# A minibinder against ribosome maturation factor RimM

The target was the bacterial ribosome maturation factor RimM.

Target sequence: MYSEEQLVKPDYPGECINIGKILRPRGVCGEVKVLPLTDIPGRFNQLDEVYVEMAADETWTLVIEEVRSYKGCVYLRFQGLDSVEAVEALRGKYLQVERTQSPELPENEFYHFEIIGAAVYTEEDLYLGTVSEIIETGAHDIFVVQGVEREYLIPFHPDFVTYIDRKAARITVHPLEGLLDL

Starting binder: ERRRDRPPASDRPWAERFGDILGDDPQYRGYMRDGEAGRISEEEAERRVRRHLVDRLRELRAERDRRPQ

This is the structural model for those sequences.
């Protein structure tokens, strides 16, 4: 019979995503005020558990028992943490999920973490570099593509970004005449 | 979990598609008015808008190069 003691407790995957920052305890029953770091509506209502990295190599799994939203803030209470003293160590810590727990998006929506680090090619298979940054504008975002010798700025728009392959982490672009000369 | 939306490809006029990027940019709007009034052809308006977009991106790159570390 195979013993489970021979299995090493799995490390979490290296791709955890911050979805909130614990600002401070609230009240006397273990509630904490959280700054959301996710665009997904009702995200905390969809979750049973979250992770918190308390220290290097020390990660807590917390079970969410209550979620309240009030004036743009989120308030959480965790199973077994029922006092201010119990949650004081959480102040300033980040609430995380595994990347694979992020909901699937419709075809034309992408997470930042799917875009940052992706390899960028032209439709003729010319490698340009990797996305290092997304510049947010009022209209459309601009991908900063870091190549070997230069940077390219590609608007996130169907005329310029023609395909994003999530599985391959690969983006195909059709650059403007003159844009690659920058 | 921040998300970004890319509109689907569209058969809208080129001017509207570039307007998605340029917004209320005065020079873009000026070229659009000239094209609508017939003062320049639609092809010339498109060339000027494309050139202007390249120039705006060059300016953005120059601003980034001047930022402190």
């Amino acid at each position: 019979m195979y013993s489970e003691e021979q299995l090493v407790k799995p490390d979490y995957p290296g791709e955890c995503i911050n979805i909130g920052k614990i600002l401070r305890p609230r009240g006397v029953c273990g509630e904490v005020k959280v700054l959301p770091l996710t665009d997904i509506p009702g995200r905390f209502n969809q979750l049973d558990e979250v992770y918190v990295e308390m220290a290097a190599d020390e990660t807590w799994t917390l079970v969410i028992e209550e979620v309240r939203s009030y004036k743009g803030c989120v308030y959480l209470r965790f199973q077994g943490l029922d006092s201010v003293e119990a949650v004081e160590a959480l102040r300033g810590k980040y609430l995380q999920v595994e990347r694979t727990q992020s909901p699937e998006l419709p075809e034309n929506e992408f997470y930042h973490f799917e875009i940052i680090g992706a390899a960028v090619y032209t439709e003729e298979d010319l490698y340009l570099g990797t996305v290092s940054e997304i510049i947010e504008t009022g209209a459309h975002d601009i991908f900063v593509v870091q190549g070997v010798e230069r940077e390219y700025l590609i608007p996130f728009h169907p005329d310029f970004v023609t395909y994003i392959d999530r599985k391959a982490a690969r983006i195909t672009v059709h650059p403007l005449e003159g844009l690659l000369d920058l | 979990e921040r998300r970004r939306d890319r509109p689907p490809a569209s058969d809208r006029p080129w001017a509207e598609r570039f307007g998605d990027i340029l917004g209320d940019d005065p020079q873009y709007r000026g070229y659009m008015r000239d094209g609508e009034a017939g003062r320049i052809s639609e092809e010339e308006a498109e060339r000027r808008v494309r050139r202007h977009l390249v120039d705006r991106l060059r300016e953005l790159r120059a601003e980034r190069d001047r930022r402190p570390q």

Every structure and binding effect described here was predicted by computation, not measured.

## The strand and its helical companions

The first mutant swapped the binder's arginine 4 to asparagine and valine 54 to lysine. Arg4, in the strand, had paired backbones with RimM's Phe110 and formed salt bridges to Glu136 and Asp141; Val54, in the third helix, had rested against RimM's Leu176. Bearing both swaps, the binder was predicted to bind with roughly unchanged strength. Asn4 kept the backbone pairing and hydrogen-bonded to RimM's His112 and Asp141, perhaps offsetting the lost bridges, while Lys54 only grazed the target. The starting design remained the template, the best design so far and the parent of the next mutant.

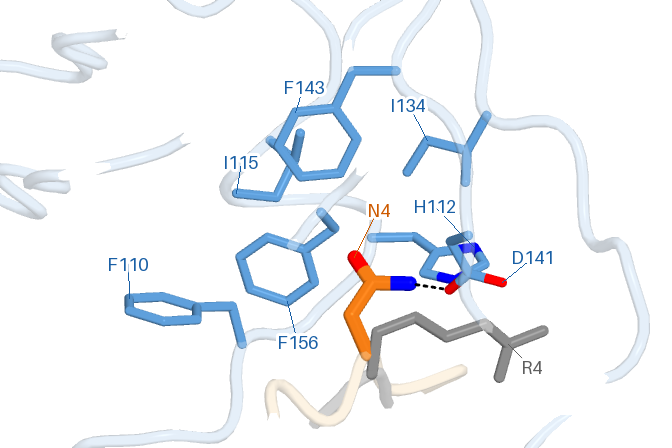
Arginine 4 to asparagine near RimM's Phe110 and Asp141, with the old side chain gray, the new one orange and target residues blue. Each close-up shows one of several predicted models, with close polar atoms joined by dashes; the text goes by what most predictions agree on, which may be fewer bonds.

Aspartate 20 to alanine altered a first-helix residue that had hydrogen-bonded to RimM's His157. What the swap did was reduce predicted binding. The mutant could not be placed reliably on the target, so the lost hydrogen bond was only a plausible cause.

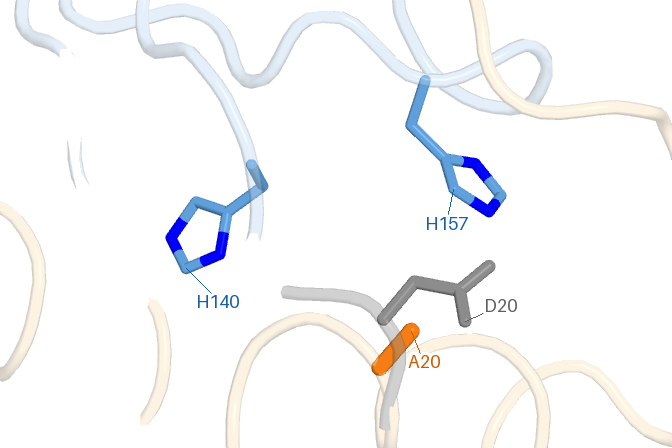
Aspartate 20 to alanine, beside RimM's His140 and His157.

Aspartate 5 to arginine changed a strand residue that had lain against RimM's Glu109. With arginine there, the design was likely a better binder than the template. Arg5 touched the same glutamate, so the gain probably came from ending the repulsion between two acids. This mutant became the template.

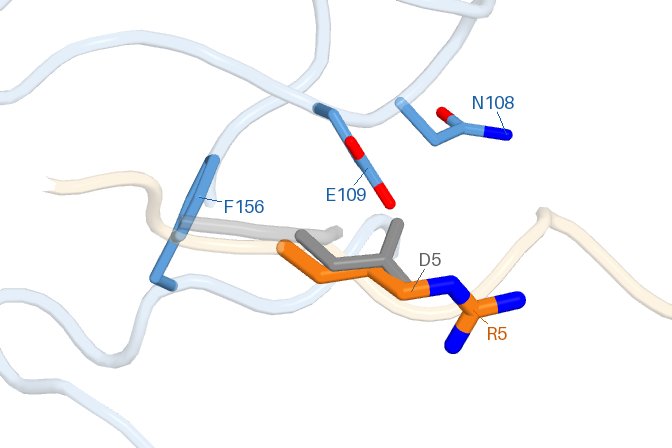
Aspartate 5 to arginine, beside RimM's Asn108 and Glu109.

Arginine 4 to proline returned to the residue that paired with RimM's Phe110. In predicted standing, this mutant fell below the template. Pro4 made contacts that included RimM's Ile115 and Phe156, but lost both the salt bridges and the backbone hydrogen bond. Since asparagine had been tolerated without the bridges, the likelier cause was the broken pairing: proline has no amide hydrogen to donate.

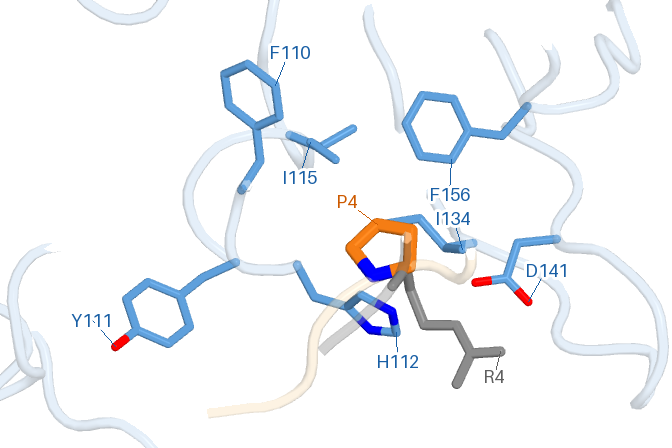
Arginine 4 to proline, among RimM's Phe110, His112 and Phe156.

## The hydrophobic face and the adjoining loop

Leucine 53 to glycine altered a third-helix residue that had leaned on RimM's Phe160 and Leu176. Against the target, the glycine form was predicted to perform worse than the template. Gly53 held no lasting contact, and the binder's Leu57 and Leu60 parted from RimM's Pro155 and Ile135. Lost nonpolar packing, perhaps with a more flexible helix, seemed responsible.

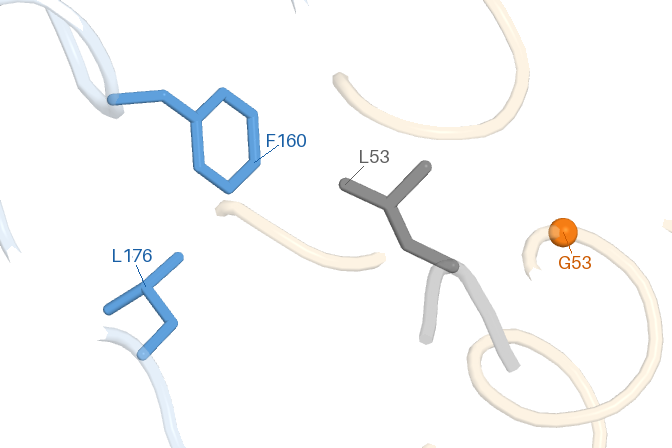
Leucine 53 to glycine, opposite RimM's Phe160 and Leu176.

Alanine 9 to tyrosine enlarged a binder loop residue that had touched RimM's Pro158. The modelled variant seemed to bind about as strongly as the template. The ring met only the same proline, so its extra bulk apparently found little use.

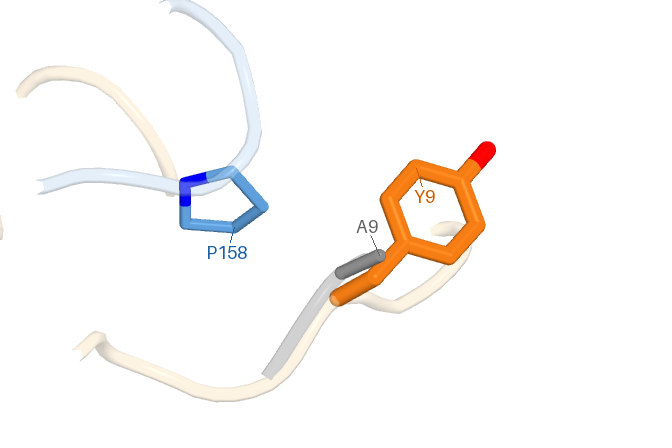
Alanine 9 to tyrosine, beside RimM's Pro158.

The next mutant combined arginine 6 to tryptophan with arginine 50 to isoleucine. In the loop, Arg6 had hydrogen-bonded to RimM's Asn108 and the backbone of Val161; in the third helix, Arg50 had just brushed RimM's Leu176. Bearing these swaps, the binder was expected to bind less strongly. Trp6 spread over more of the target but gave up the side-chain hydrogen bonds. Ile50 met RimM's Phe160 and Leu176, while the binder's Ile21 and Leu53 lost touch with Phe160. Either swap could have been responsible.

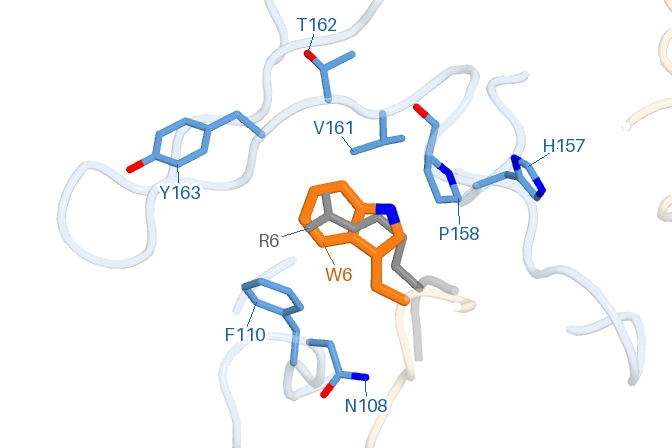
Arginine 6 to tryptophan, among RimM's Asn108, Phe110 and Val161.

Isoleucine 21 to threonine came together with arginine 64 to glutamate. Ile21, in the first helix, had nestled among RimM's His140, Pro155, His157 and Phe160; Arg64, in the third, had formed salt bridges to RimM's Glu133 and Glu151. What the pair did was lower predicted binding. Thr21 hydrogen-bonded to His140 and still touched Pro155 but left the other two, while Glu64 lost both bridges and set its negative charge near Glu133. Both changes looked unfavorable, though their shares could not be separated.

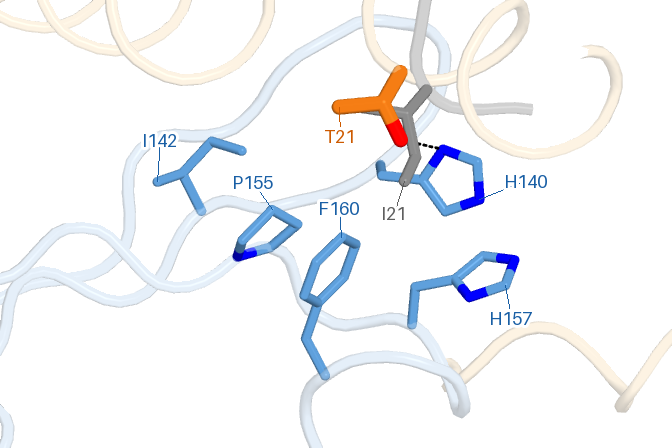
Isoleucine 21 to threonine, among RimM's His140, Pro155 and Phe160.

Leucine 57 to isoleucine and leucine 60 to isoleucine were made together in the third helix. Leu57 had contacted RimM's Ile142, Pro155 and Leu179, and Leu60 its Ile135 and Leu153. With both isoleucines, the design was likely a better binder than the template. The two positions traded partners, Ile57 taking Leu153 and Ile60 taking Ile142, and the binder's Arg5 and Arg61 gained salt bridges to RimM's Glu109 and Glu151. The altered branching may have fitted this nonpolar surface more closely, but neither swap was tested alone. Both were carried forward.

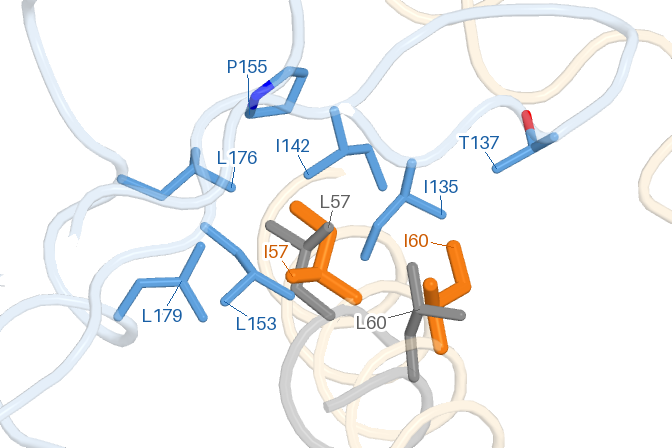
Leucines 57 and 60 to isoleucine, facing RimM's Ile135, Ile142, Leu153 and Pro155.

## The amino-terminal segment and the first helix

Arginine 3 to glutamate reversed the charge of a strand residue that had bridged RimM's Asp39 and Glu109 while lying along Ile40, Leu105 and Tyr111. In predicted standing, the mutant fell far below the template. No dependable model of the complex emerged, but an acid placed between two target acids would presumably have been repelled.

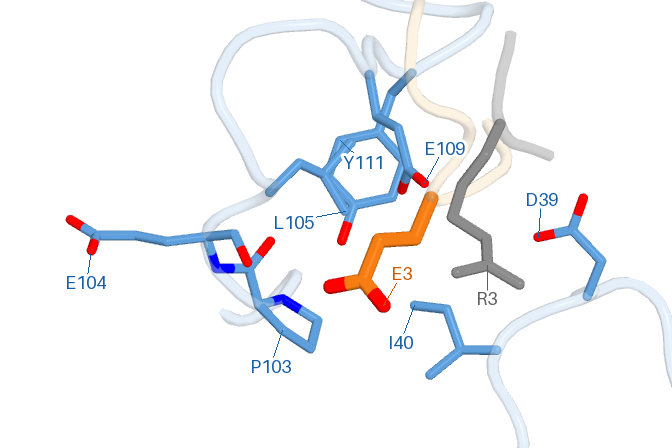
Arginine 3 to glutamate, with the variant laid onto the earlier design's pose near RimM's Asp39 and Glu109.

Phenylalanine 18 to methionine replaced a first-helix ring that had touched RimM's Phe160. Against the target, the methionine form was computed to perform better than the template. Met18 kept that contact and also reached RimM's Asp159, suggesting that a flexible chain followed this loop more easily than a rigid ring. This mutant became the template.

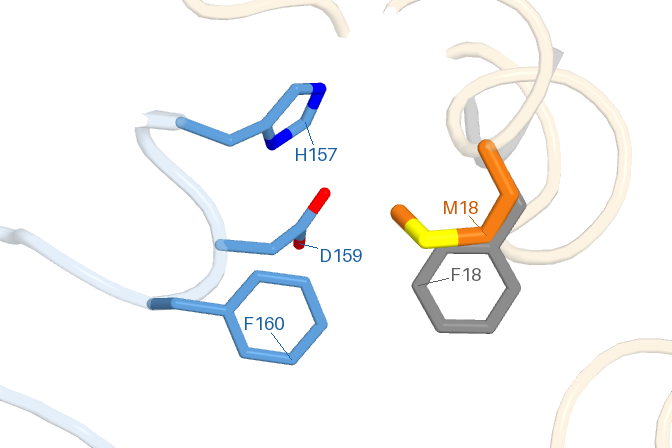
Phenylalanine 18 to methionine, beside RimM's Asp159 and Phe160.

Arginine 2 to lysine changed the residue just before the strand, which had lain against RimM's His112 and paired with its backbone. In the prediction, the variant seemed to bind about as strongly as the template. Lys2 kept only the backbone hydrogen bond, which was probably the contact that mattered.

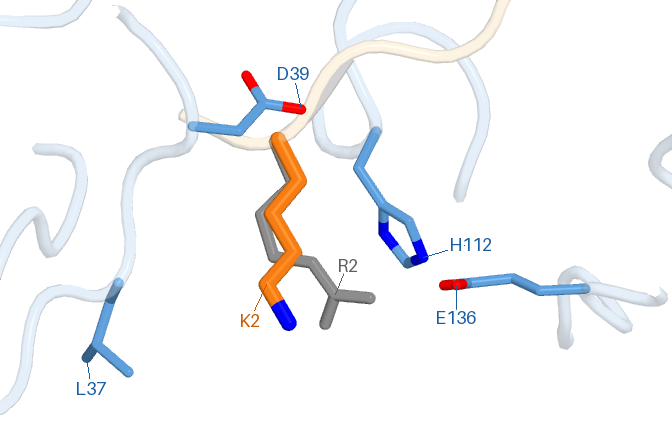
Arginine 2 to lysine, near RimM's Asp39, His112 and Glu136.

Isoleucine 21 to lysine revisited the residue seated among RimM's His140, Pro155, His157 and Phe160. Bearing this swap, the binder was predicted to bind far less strongly. Lys21 turned instead to RimM's Ala139 and formed a salt bridge with Asp141, the binder shifted on the target, and its Glu1 and Arg6 lost contacts. The largely nonpolar site apparently could not accommodate a charge, and the new bridge did not make up for leaving it.

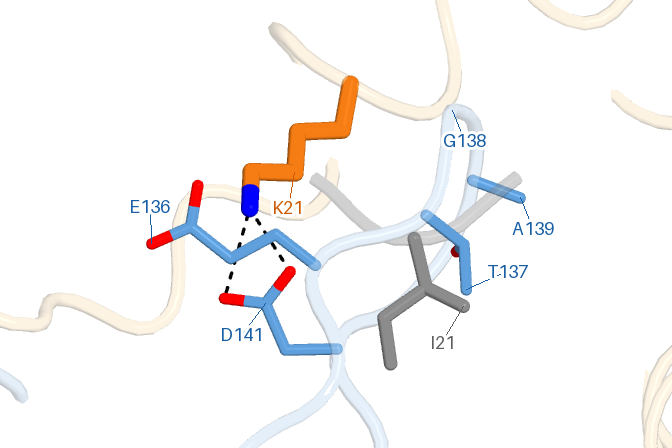
Isoleucine 21 to lysine, with the old binder laid onto the new pose near RimM's Ala139 and Asp141.

## The contacts with RimM's Glu109 and Glu151

Arginine 5 to lysine altered the strand residue that now formed a salt bridge with RimM's Glu109. What the swap did was leave predicted binding about as it was. Lys5 touched the glutamate without bridging to it, supporting the inference that avoiding a like charge mattered more than forming a particular ion pair.

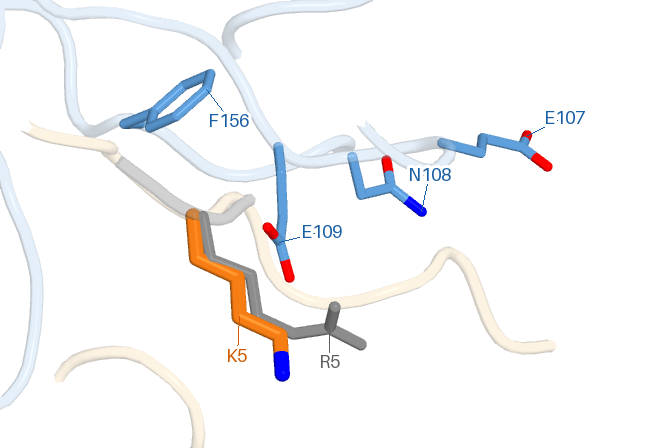
Arginine 5 to lysine, beside RimM's Asn108 and Glu109.

Arginine 61 to histidine changed a third-helix residue that had bridged to RimM's Glu151 and touched Leu153. With histidine there, the binder was likely on par with the template, which was retained. His61 kept only the Leu153 contact, and the binder's Arg64 regained RimM's Val144, so the bridge appeared dispensable.

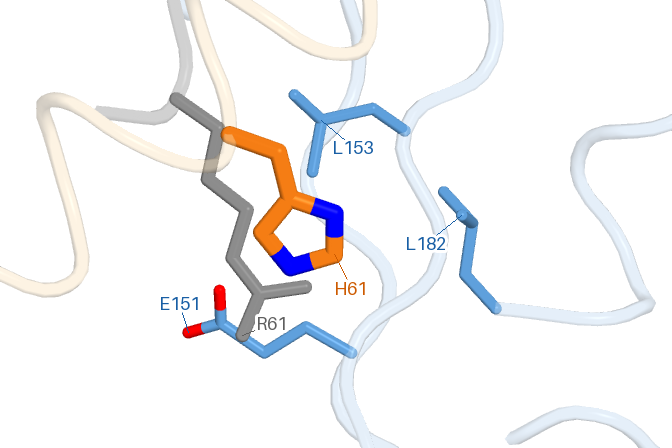
Arginine 61 to histidine, beside RimM's Glu151 and Leu153.

## The whole interface

The best design carried aspartate 5 to arginine, phenylalanine 18 to methionine, and leucines 57 and 60 to isoleucine. It was predicted to bind far better than the starting design, through a confidently modelled interface.

Final binder: ERRRRRPPASDRPWAERMGDILGDDPQYRGYMRDGEAGRISEEEAERRVRRHLVDRIREIRAERDRRPQ

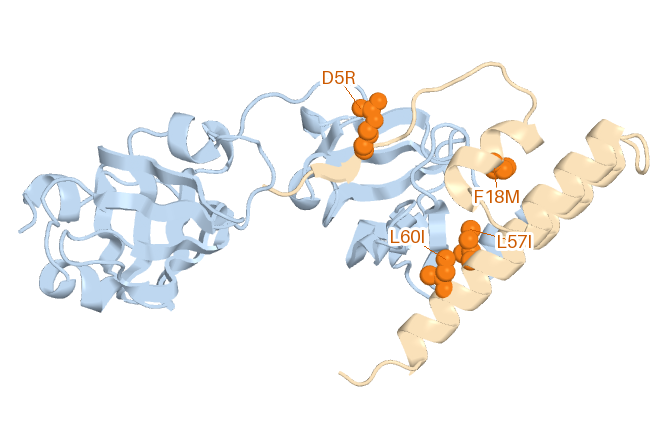
The final complex, with RimM pale blue, the binder pale orange and the side chains that differ from the start as orange spheres.

Along the strand, the predictions favored a basic segment whose backbone paired with RimM's Asn108, Phe110 and His112. They favored arginine over glutamate at binder position 3, arginine or lysine over aspartate at 5, and a residue at 4 that preserved the pairing, as proline did not.

On the helices, they favored nonpolar side chains facing the surface around RimM's Ile135, Pro155 and Phe160: methionine at 18, isoleucine at 21, leucine at 53, and isoleucines together at 57 and 60. The binder's Asp20 appeared worth keeping, as did Arg6 and Arg64, though those two were changed only in double mutants. Positions 2, 9, 54 and 61 tolerated the swaps tried. Above all, the predictions argued against acids facing RimM's acids, a charge at position 21, and stripping away the helices' nonpolar contacts.